The target was a stress-response A/B barrel domain-containing protein from Methylacidiphilum: MIHHICLLSSPKAASPEQIDNLMIETRLRLLKIPEVMNLRVGKSVNSNNSYFFFFSFDVDSLEKLELVKQTAYYYQFEKQVLSSLSALKTEYDFEMEPKKETD

The starting design was a 76-residue minibinder: MSLSDVFDLLLEAAEGADSKESFLDRAYEIELENPEYAEEASDASVEAYDGFFGGDVEEFRRFAKRIIREAQRRKQ

The two are predicted to dock like this:
Amino acid sequence: MIHHICLLSSPKAASPEQIDNLMIETRLRLLKIPEVMNLRVGKSVNSNNSYFFFFSFDVDSLEKLELVKQTAYYYQFEKQVLSSLSALKTEYDFEMEPKKETD
Amino acid sequence: MSLSDVFDLLLEAAEGADSKESFLDRAYEIELENPEYAEEASDASVEAYDGFFGGDVEEFRRFAKRIIREAQRRKQ
């Protein structure tokens, strides 16, 4: 299982209202994508944090991650984020730790 | 503007599309301009976008128009 993490930075500050709306919009769009599991969204609580927002989710494989990125909902989400906030997305993908075997 | 008029705008968007992305961008504008029918318009345009896996724009135009016409009939 792959954990996909996206950190957002912006050259100009987003308002608290814009960030709260981003949290809502991220959930509304990404929760509709069947391959997306364990979606999490969060806003920065530190005044000197380089990233103002993050979201993360799990997918079964890198192939499934590509399918997520090709969906209409993911395309529209990215388009709105880019157009409304001038946000830069930094992405990381990690293989999840194997579940502990029962003895 | 009626629901049928919104589907006609989606058909025009499909016919004029240069890509499935350009179609979806135009469909989103139609949704914003017609908020009372946004769910129906979004359902049809998303189905057309997600259902097409080819690379040829003429095939997309035909496929998207078929999907939108079927959705329009279901909403009669």
């Amino acid at each position: 299982m792959i954990h996909h993490i996206c950190l957002l930075s912006s050259p100009k500050a987003a308002s608290p209202e814009q960030i709260d709306n981003l949290m809502i919009e991220t959930r509304l769009r990404l929760l509709k994508i069947p391959e997306v599991m364990n979606l999490r969204v969060g806003k920065s609580v530190n005044s000197n944090n380089s990233y103002f927002f993050f979201f993360s989710f799990d997918v079964d494989s890198l192939e499934k991650l590509e399918l997520v990125k090709q969906t209409a909902y993911y395309y529209q989400f990215e388009k709105q984020v880019l157009s409304s906030l001038s946000a830069l997305k930094t992405e990381y993908d990690f293989e999840m730790e194997p579940k502990k075997e029962t003895d | 503007m009626s629901l049928s008029d919104v589907f006609d705008l989606l058909l025009e968007a499909a016919e004029g599309a240069d890509s499935k992305e350009s179609f979806l961008d135009r469909a989103y504008e139609i949704e914003l301009e017609n908020p009372e029918y946004a769910e129906e318009a979004s359902d049809a345009s998303v189905e057309a976008y997600d259902g097409f896996f080819g690379g040829d724009v003429e095939e997309f135009r035909r496929f998207a128009k078929r999907i939108i016409r079927e959705a329009q009939r279901r909403k009669q």

The binder's second and third helices lay against a mostly helical patch centered on the target's Ala72 and Tyr75. Binder residues Glu21, Leu24, Asp25 and Tyr49 surrounded the Tyr75 ring, while Val46 and Asp50 met target Ala72 and Tyr28 rested on target Gln80. All structures and outcomes described here were computed from models of the interface, not measured.

The first variant changed the binder's Glu12 to Ala, Val46 to Ala and Lys75 to Asn. Only Val46, on helix 3, had steadily touched the target, at Ala72 and Tyr73. Predicted affinity fell. Ala46 reached Tyr73 but not Ala72, and although binder Asp43 gained a hydrogen bond to Tyr73, Asp25 no longer lay against target Tyr75. The smaller side chain may have loosened the fit, but its effect was not isolated.

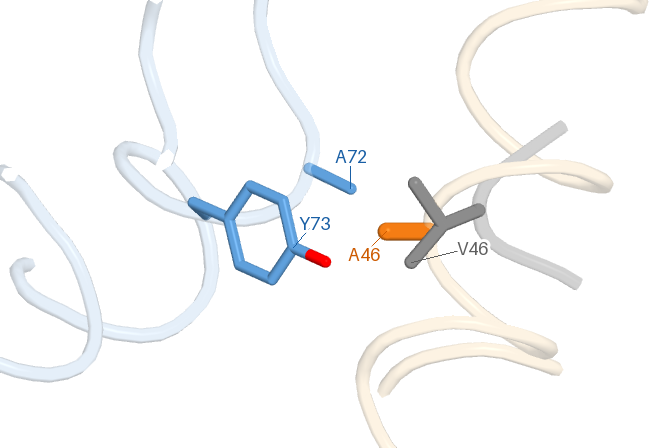
Val46 to Ala beside target Ala72 and Tyr73, with the old side chain gray, the new one orange and target residues blue. The close-ups each come from a single predicted structure, whose polar contacts are dashed; the description keeps to bonds found in a majority of the models.

On helix 2, Glu21 to Ser was paired with Asp25 to Glu. Both original residues touched target Tyr75, and Asp25 also hydrogen-bonded to it and formed a salt bridge with target Lys79. The pair was predicted to be very damaging, and the binder could not be placed reliably. Glutamate keeps aspartate's charge but reaches farther, so altered geometry, lost packing at position 21, or both could have been responsible.

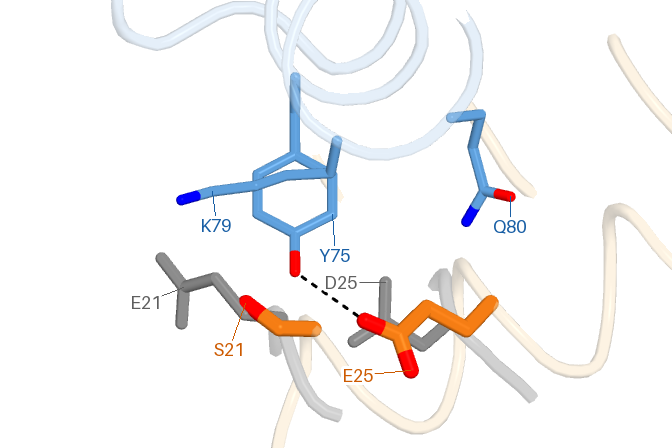
Glu21 to Ser and Asp25 to Glu, with target Tyr75, Lys79 and Gln80.

Glu31 to Gln, at a helix 2 position with no stable contact, came with Val46 to Ala, again trimming the side chain over target Ala72 and Tyr73. Predicted affinity fell sharply. Gln31 only grazed target Gln76, and the other contacts shifted as in the first variant, leaving the larger drop unexplained.

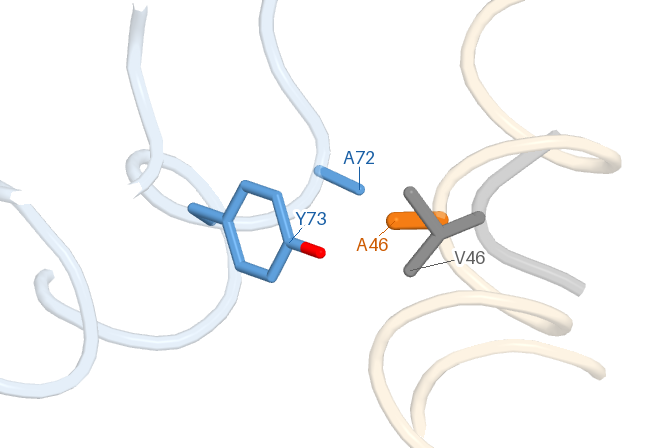
Val46 to Ala, with target Ala72 and Tyr73.

The next variant combined Glu21 to Gln, Asp25 to Pro and Glu31 to Leu, revisiting the acidic residues against target Tyr75 along with the unengaged Glu31. It was expected to hurt badly, and no dependable binding arrangement emerged. Proline lacks both aspartate's carboxylate and the backbone NH that a helix relies on, making it a plausible culprit.

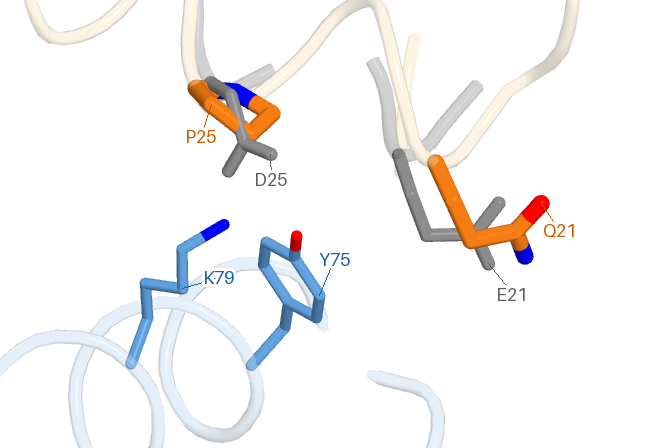
Glu21 to Gln and Asp25 to Pro, overlaid on the starting pose near target Tyr75 and Lys79.

Leu24 to Ser and Asp50 to Glu followed. Leu24 had nestled among target Ala72, Tyr75 and Gln76, and Asp50 had hydrogen-bonded to the Ala72 backbone. Predicted affinity dropped steeply, and the binder's position became uncertain. Serine probably could not replace leucine's nonpolar bulk, and the longer acid may have been poorly spaced for the backbone bond.

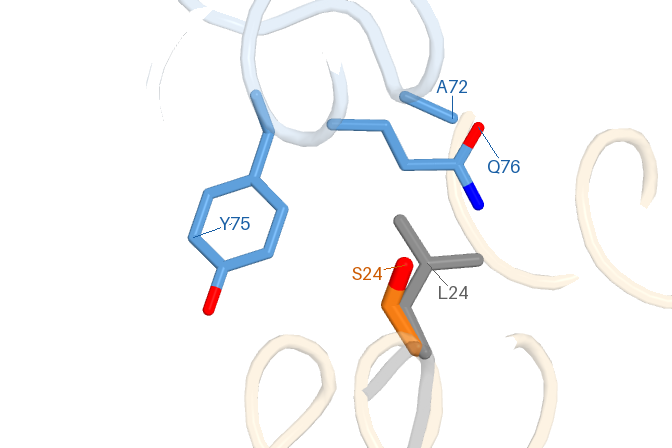
Leu24 to Ser among target Ala72, Tyr75 and Gln76.

Another variant of the starting design carried Tyr37 to His, Ser42 to Met and Val46 to Ala. Neither Tyr37, in a loop, nor Ser42, on helix 3, had a lasting contact, while Val46 covered target Ala72 and Tyr73. The combination was predicted to be advantageous, and all three mutations entered the current lead.

Met42 stretched across target Leu28, Arg29, Lys32 and Tyr73, and Ala46 stayed on Tyr73. Binder Glu31 and Glu39 formed salt bridges with target Arg29 and Lys32, respectively, and Asp25 hydrogen-bonded to target Gln80. Methionine was the likeliest contributor, since its flexible chain can fit between rings and the hydrocarbon stems of basic residues, though it was not tested alone.

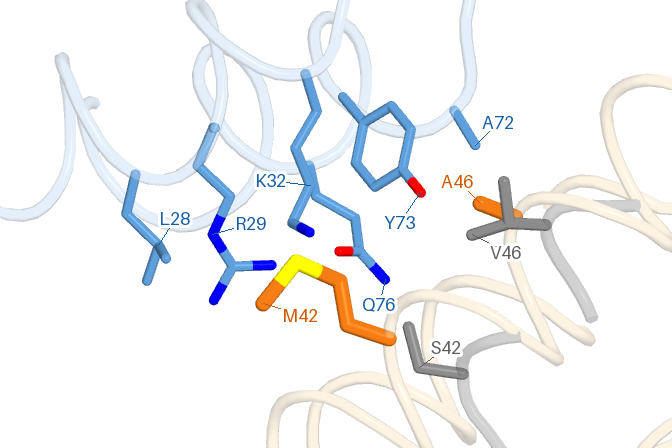
Ser42 to Met and Val46 to Ala, with target Leu28, Arg29, Lys32, Ala72 and Tyr73.

From this lead, Met42 to Ile replaced the residue spanning target Leu28, Arg29, Lys32 and Tyr73, while Gln76 to Ser altered the binder's free C-terminal end. The two were expected to hurt considerably. Ile42 missed Lys32 but kept the other neighbors, suggesting that a shorter, branched side chain fitted this surface less well despite being hydrophobic.

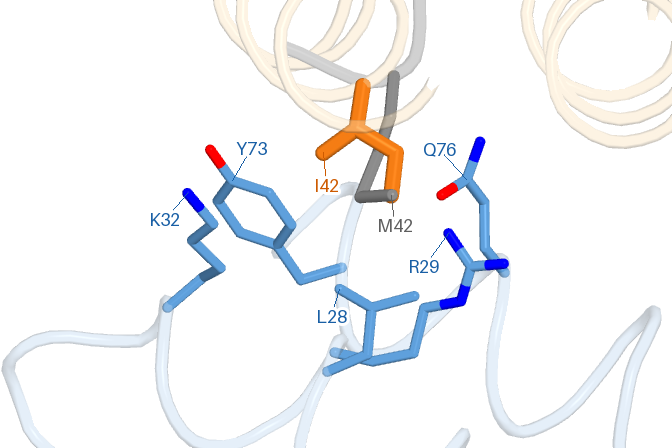
Met42 to Ile, with target Leu28, Arg29, Lys32 and Tyr73.

Leu24 to Tyr and Ala46 to Ser changed the leucine beside target Ala72 and Tyr75 and the alanine on target Tyr73. A large fall in predicted affinity followed, with no trustworthy model of the complex. Tyrosine may have crowded the leucine's space, and serine may have put a hydroxyl where a nonpolar surface fitted better.

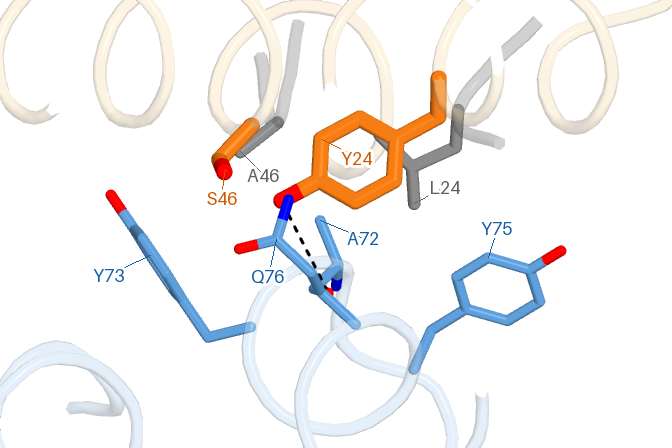
Leu24 to Tyr and Ala46 to Ser, with target Ala72, Tyr73, Tyr75 and Gln76.

Glu39 to Ala and Ala46 to Gly shortened two helix 3 residues, the first salt-bridged to target Lys32 and the second resting on target Tyr73. This was predicted to be highly damaging. Ala39 lost touch with the target, and Gly46 merely brushed target Ala72. Besides removing packing surface, glycine may have destabilized the helix.

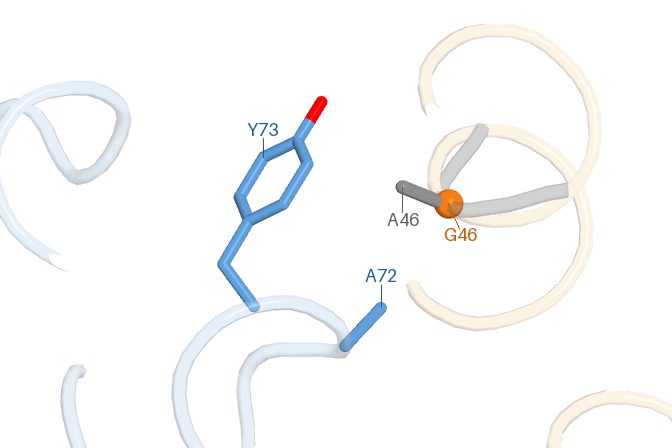
Ala46 to Gly, with target Ala72 and Tyr73.

Phe53 to Lys, in a loop, was combined with Ile68 to Val, on helix 4. Neither original residue had consistently met the target. Predicted affinity rose, and both mutations joined the current lead. The new residues also stayed off the interface, but binder Tyr28 gained packing with target Val81, and Asp50 with target Ala72. A small adjustment of the fold is possible, although no direct contact at the mutated positions explained the gain.

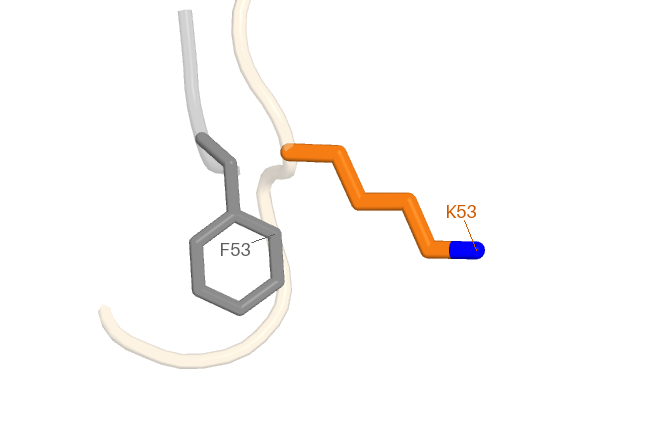
Phe53 to Lys, with no target residue near enough to be drawn.

Next came Leu24 to Met and Ala46 to Pro. Leu24 lay against target Ala72 and Tyr75 and made a backbone hydrogen bond to target Gln80, while Ala46 touched target Tyr73. The variant was expected to hurt greatly. Both replacements kept those contacts, and Met24 added target Gln76. Elsewhere, however, binder Asp25, Tyr28 and Glu31 lost their respective links to Gln80, Val81 and Arg29. Proline may have distorted helix 3 enough to disturb the wider interface.

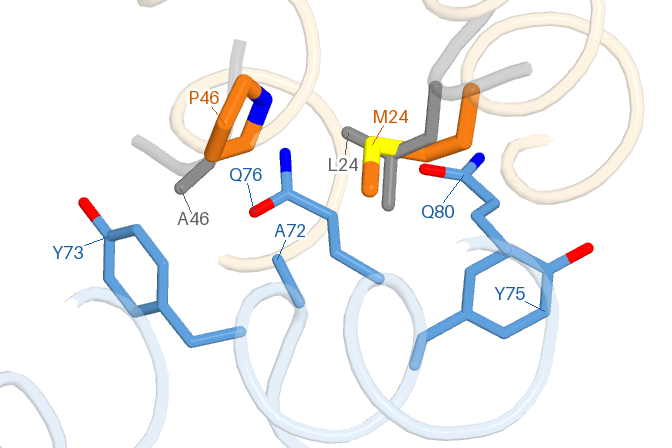
Leu24 to Met and Ala46 to Pro, with target Ala72, Tyr73, Tyr75, Gln76 and Gln80.

Tyr28 to Ser, Met42 to Phe and Tyr49 to Glu were then made together. Tyr28 had covered target Gln80 and Val81, Met42 the patch around target Leu28 and Tyr73, and Tyr49 target Thr71 and Ala72. Predicted affinity plunged, and the binder had no reliable placement. Removing two aromatic surfaces and putting a rigid ring in place of methionine could each have contributed.

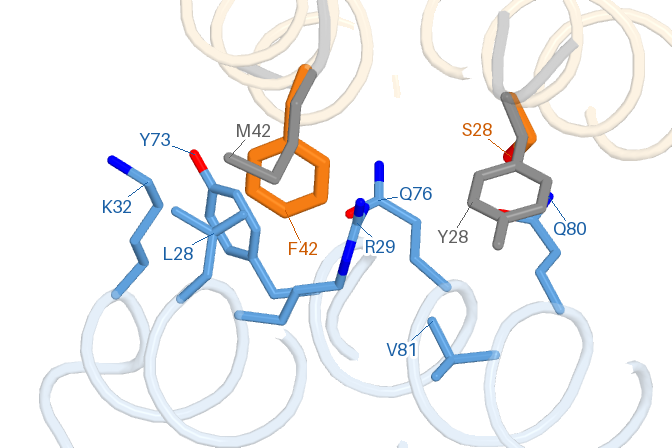
Tyr28 to Ser and Met42 to Phe, overlaid on the lead's pose with target Leu28, Arg29, Lys32, Tyr73, Gln80 and Val81.

Asp43 to Val accompanied Ala46 to Val. Asp43 had formed a salt bridge with target Lys32 and a hydrogen bond with target Tyr73, the ring that Ala46 touched. The pair was predicted to be severely damaging. Val46 regained target Ala72, but Val43 found no partner, and binder Glu39 also lost its bridge to Lys32. The recovered packing apparently could not offset these losses and others around target Gln80 and Val81.

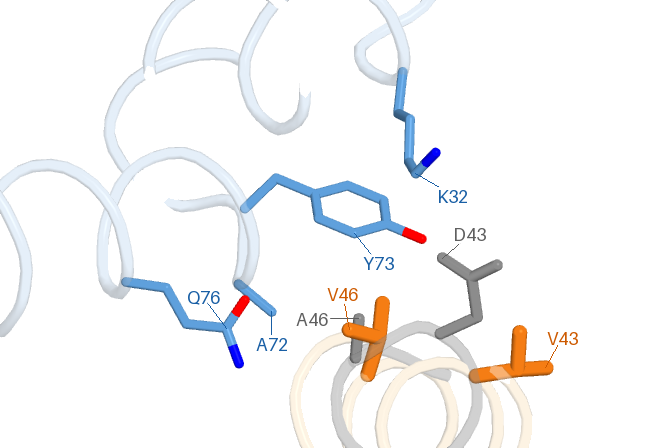
Asp43 to Val and Ala46 to Val, with target Lys32, Ala72 and Tyr73.

Met1 to Pro and Ala38 to Lys altered the binder's N terminus and a helix 3 position, neither in steady contact with the target. These mutations were expected to help, and both were carried into the current lead. Pro1 remained uninvolved, whereas Lys38 formed a salt bridge with target Glu25. Binder Glu39 traded its bridge to Lys32 for contact with target Leu28. The new charge pair probably drove the gain, despite placing the lysine near the target's positive Arg29.

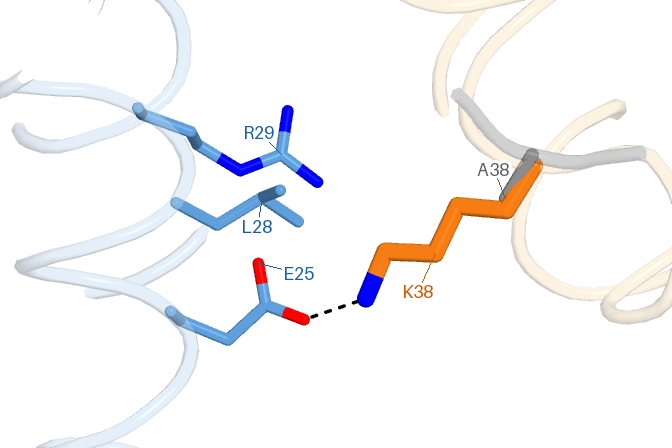
Ala38 to Lys, with target Glu25, Leu28 and Arg29.

Asp25 to Asn, Glu31 to Phe and Lys38 to Trp each removed a charge. Asp25 had hydrogen-bonded to target Tyr75 and Gln80, while Glu31 and Lys38 had paired with target Arg29 and Glu25. Predicted affinity fell a long way. Asn25 kept only the Gln80 bond, Phe31 leaned on target Gln76, and Trp38 lay over target Leu28 and Arg29, while binder Met42 lost Leu28. Aromatic packing seemed a poor exchange for this set of polar interactions.

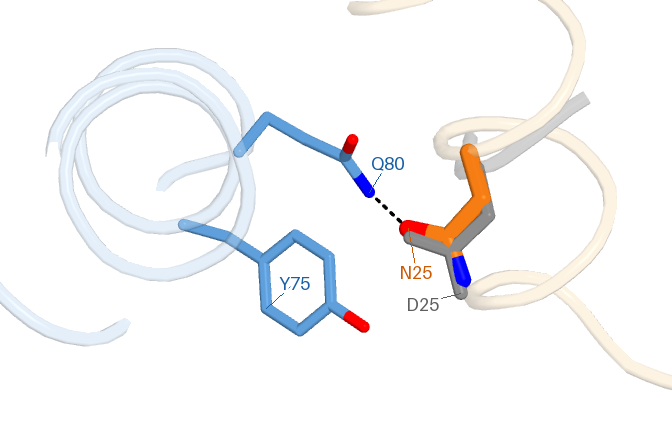
Asp25 to Asn, with target Tyr75 and Gln80.

Asp18 to Thr, at a loop position off the interface, was tried with Glu31 to Gln, which neutralized the partner of target Arg29. The pair was predicted to be tolerated, with essentially no change, so the current lead stayed. Gln31 hydrogen-bonded to target Arg29 and Gln76 as nearby contacts rearranged. Those bonds may have compensated for the salt bridge, whereas the same glutamine had found little to hold in the earlier background.

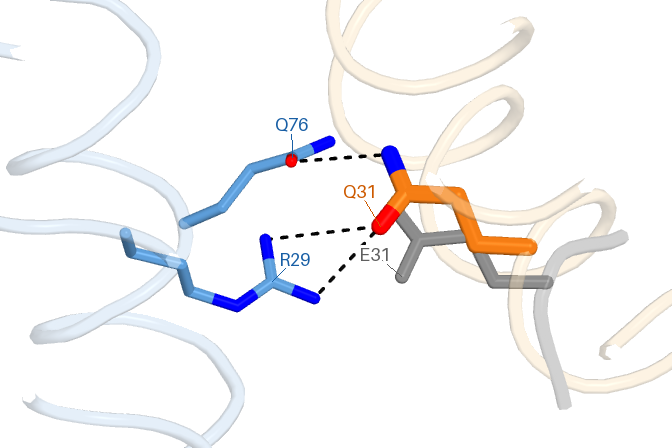
Glu31 to Gln, with target Arg29 and Gln76.

Lys38 to Arg and Tyr49 to Ile replaced the partner of target Glu25 and the ring against target Thr71 and Ala72. This variant was expected to hurt substantially. Arg38 kept the salt bridge and added contact with target Leu28, though it too sat near Arg29. Ile49 reached only Ala72, and binder Asp25 lost its hold on target Tyr75. Losing the tyrosine seemed the likelier cause, but the two mutations were not separated.

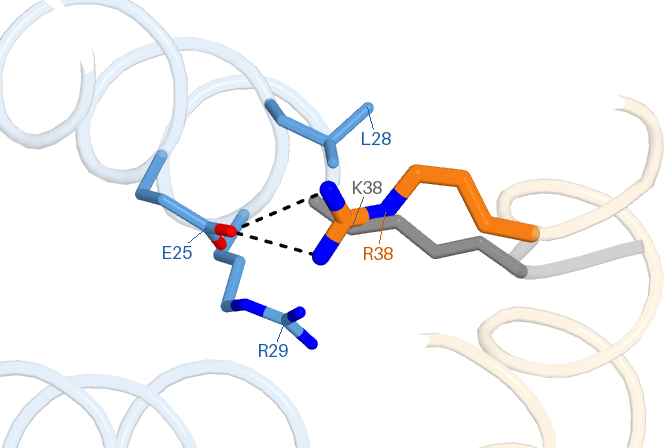
Lys38 to Arg, with target Glu25, Leu28 and Arg29.

The best design overall carried Met1 to Pro, Tyr37 to His, Ala38 to Lys, Ser42 to Met, Val46 to Ala, Phe53 to Lys and Ile68 to Val. Its predicted affinity was far above that of the start, and its interface was modelled with confidence. Its sequence was: PSLSDVFDLLLEAAEGADSKESFLDRAYEIELENPEHKEEAMDASAEAYDGFKGGDVEEFRRFAKRIVREAQRRKQ

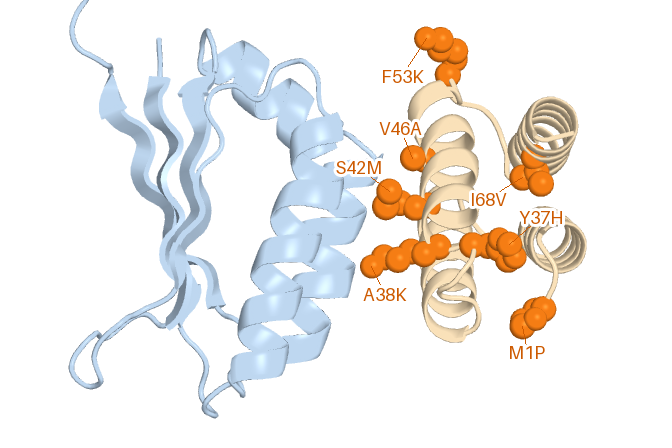
The whole final complex, with the target pale blue, the binder pale orange and side chains that differ from the start as orange spheres.

The predictions favored a binder that held the target's Ala72, Tyr73 and Tyr75 while extending onto the helix bearing Glu25, Leu28, Arg29 and Lys32. On the binder, that meant a medium-sized aliphatic residue at Leu24, aromatic rings at Tyr28 and Tyr49, and a long, flexible hydrophobe at Met42, with a small alanine nearby at 46. Around this packing they favored Glu21 against target Tyr75, short acids at 25, 43 and 50, a positive charge at 38 facing target Glu25, and glutamate or glutamine at 31 facing target Arg29. Because mutations came in groups, these preferences remain inferences. The predictions argued against proline or glycine in the contacting helices, shortening or stiffening the side chain at 42, removing the tyrosine rings, and exchanging well-matched polar residues for hydrophobic ones.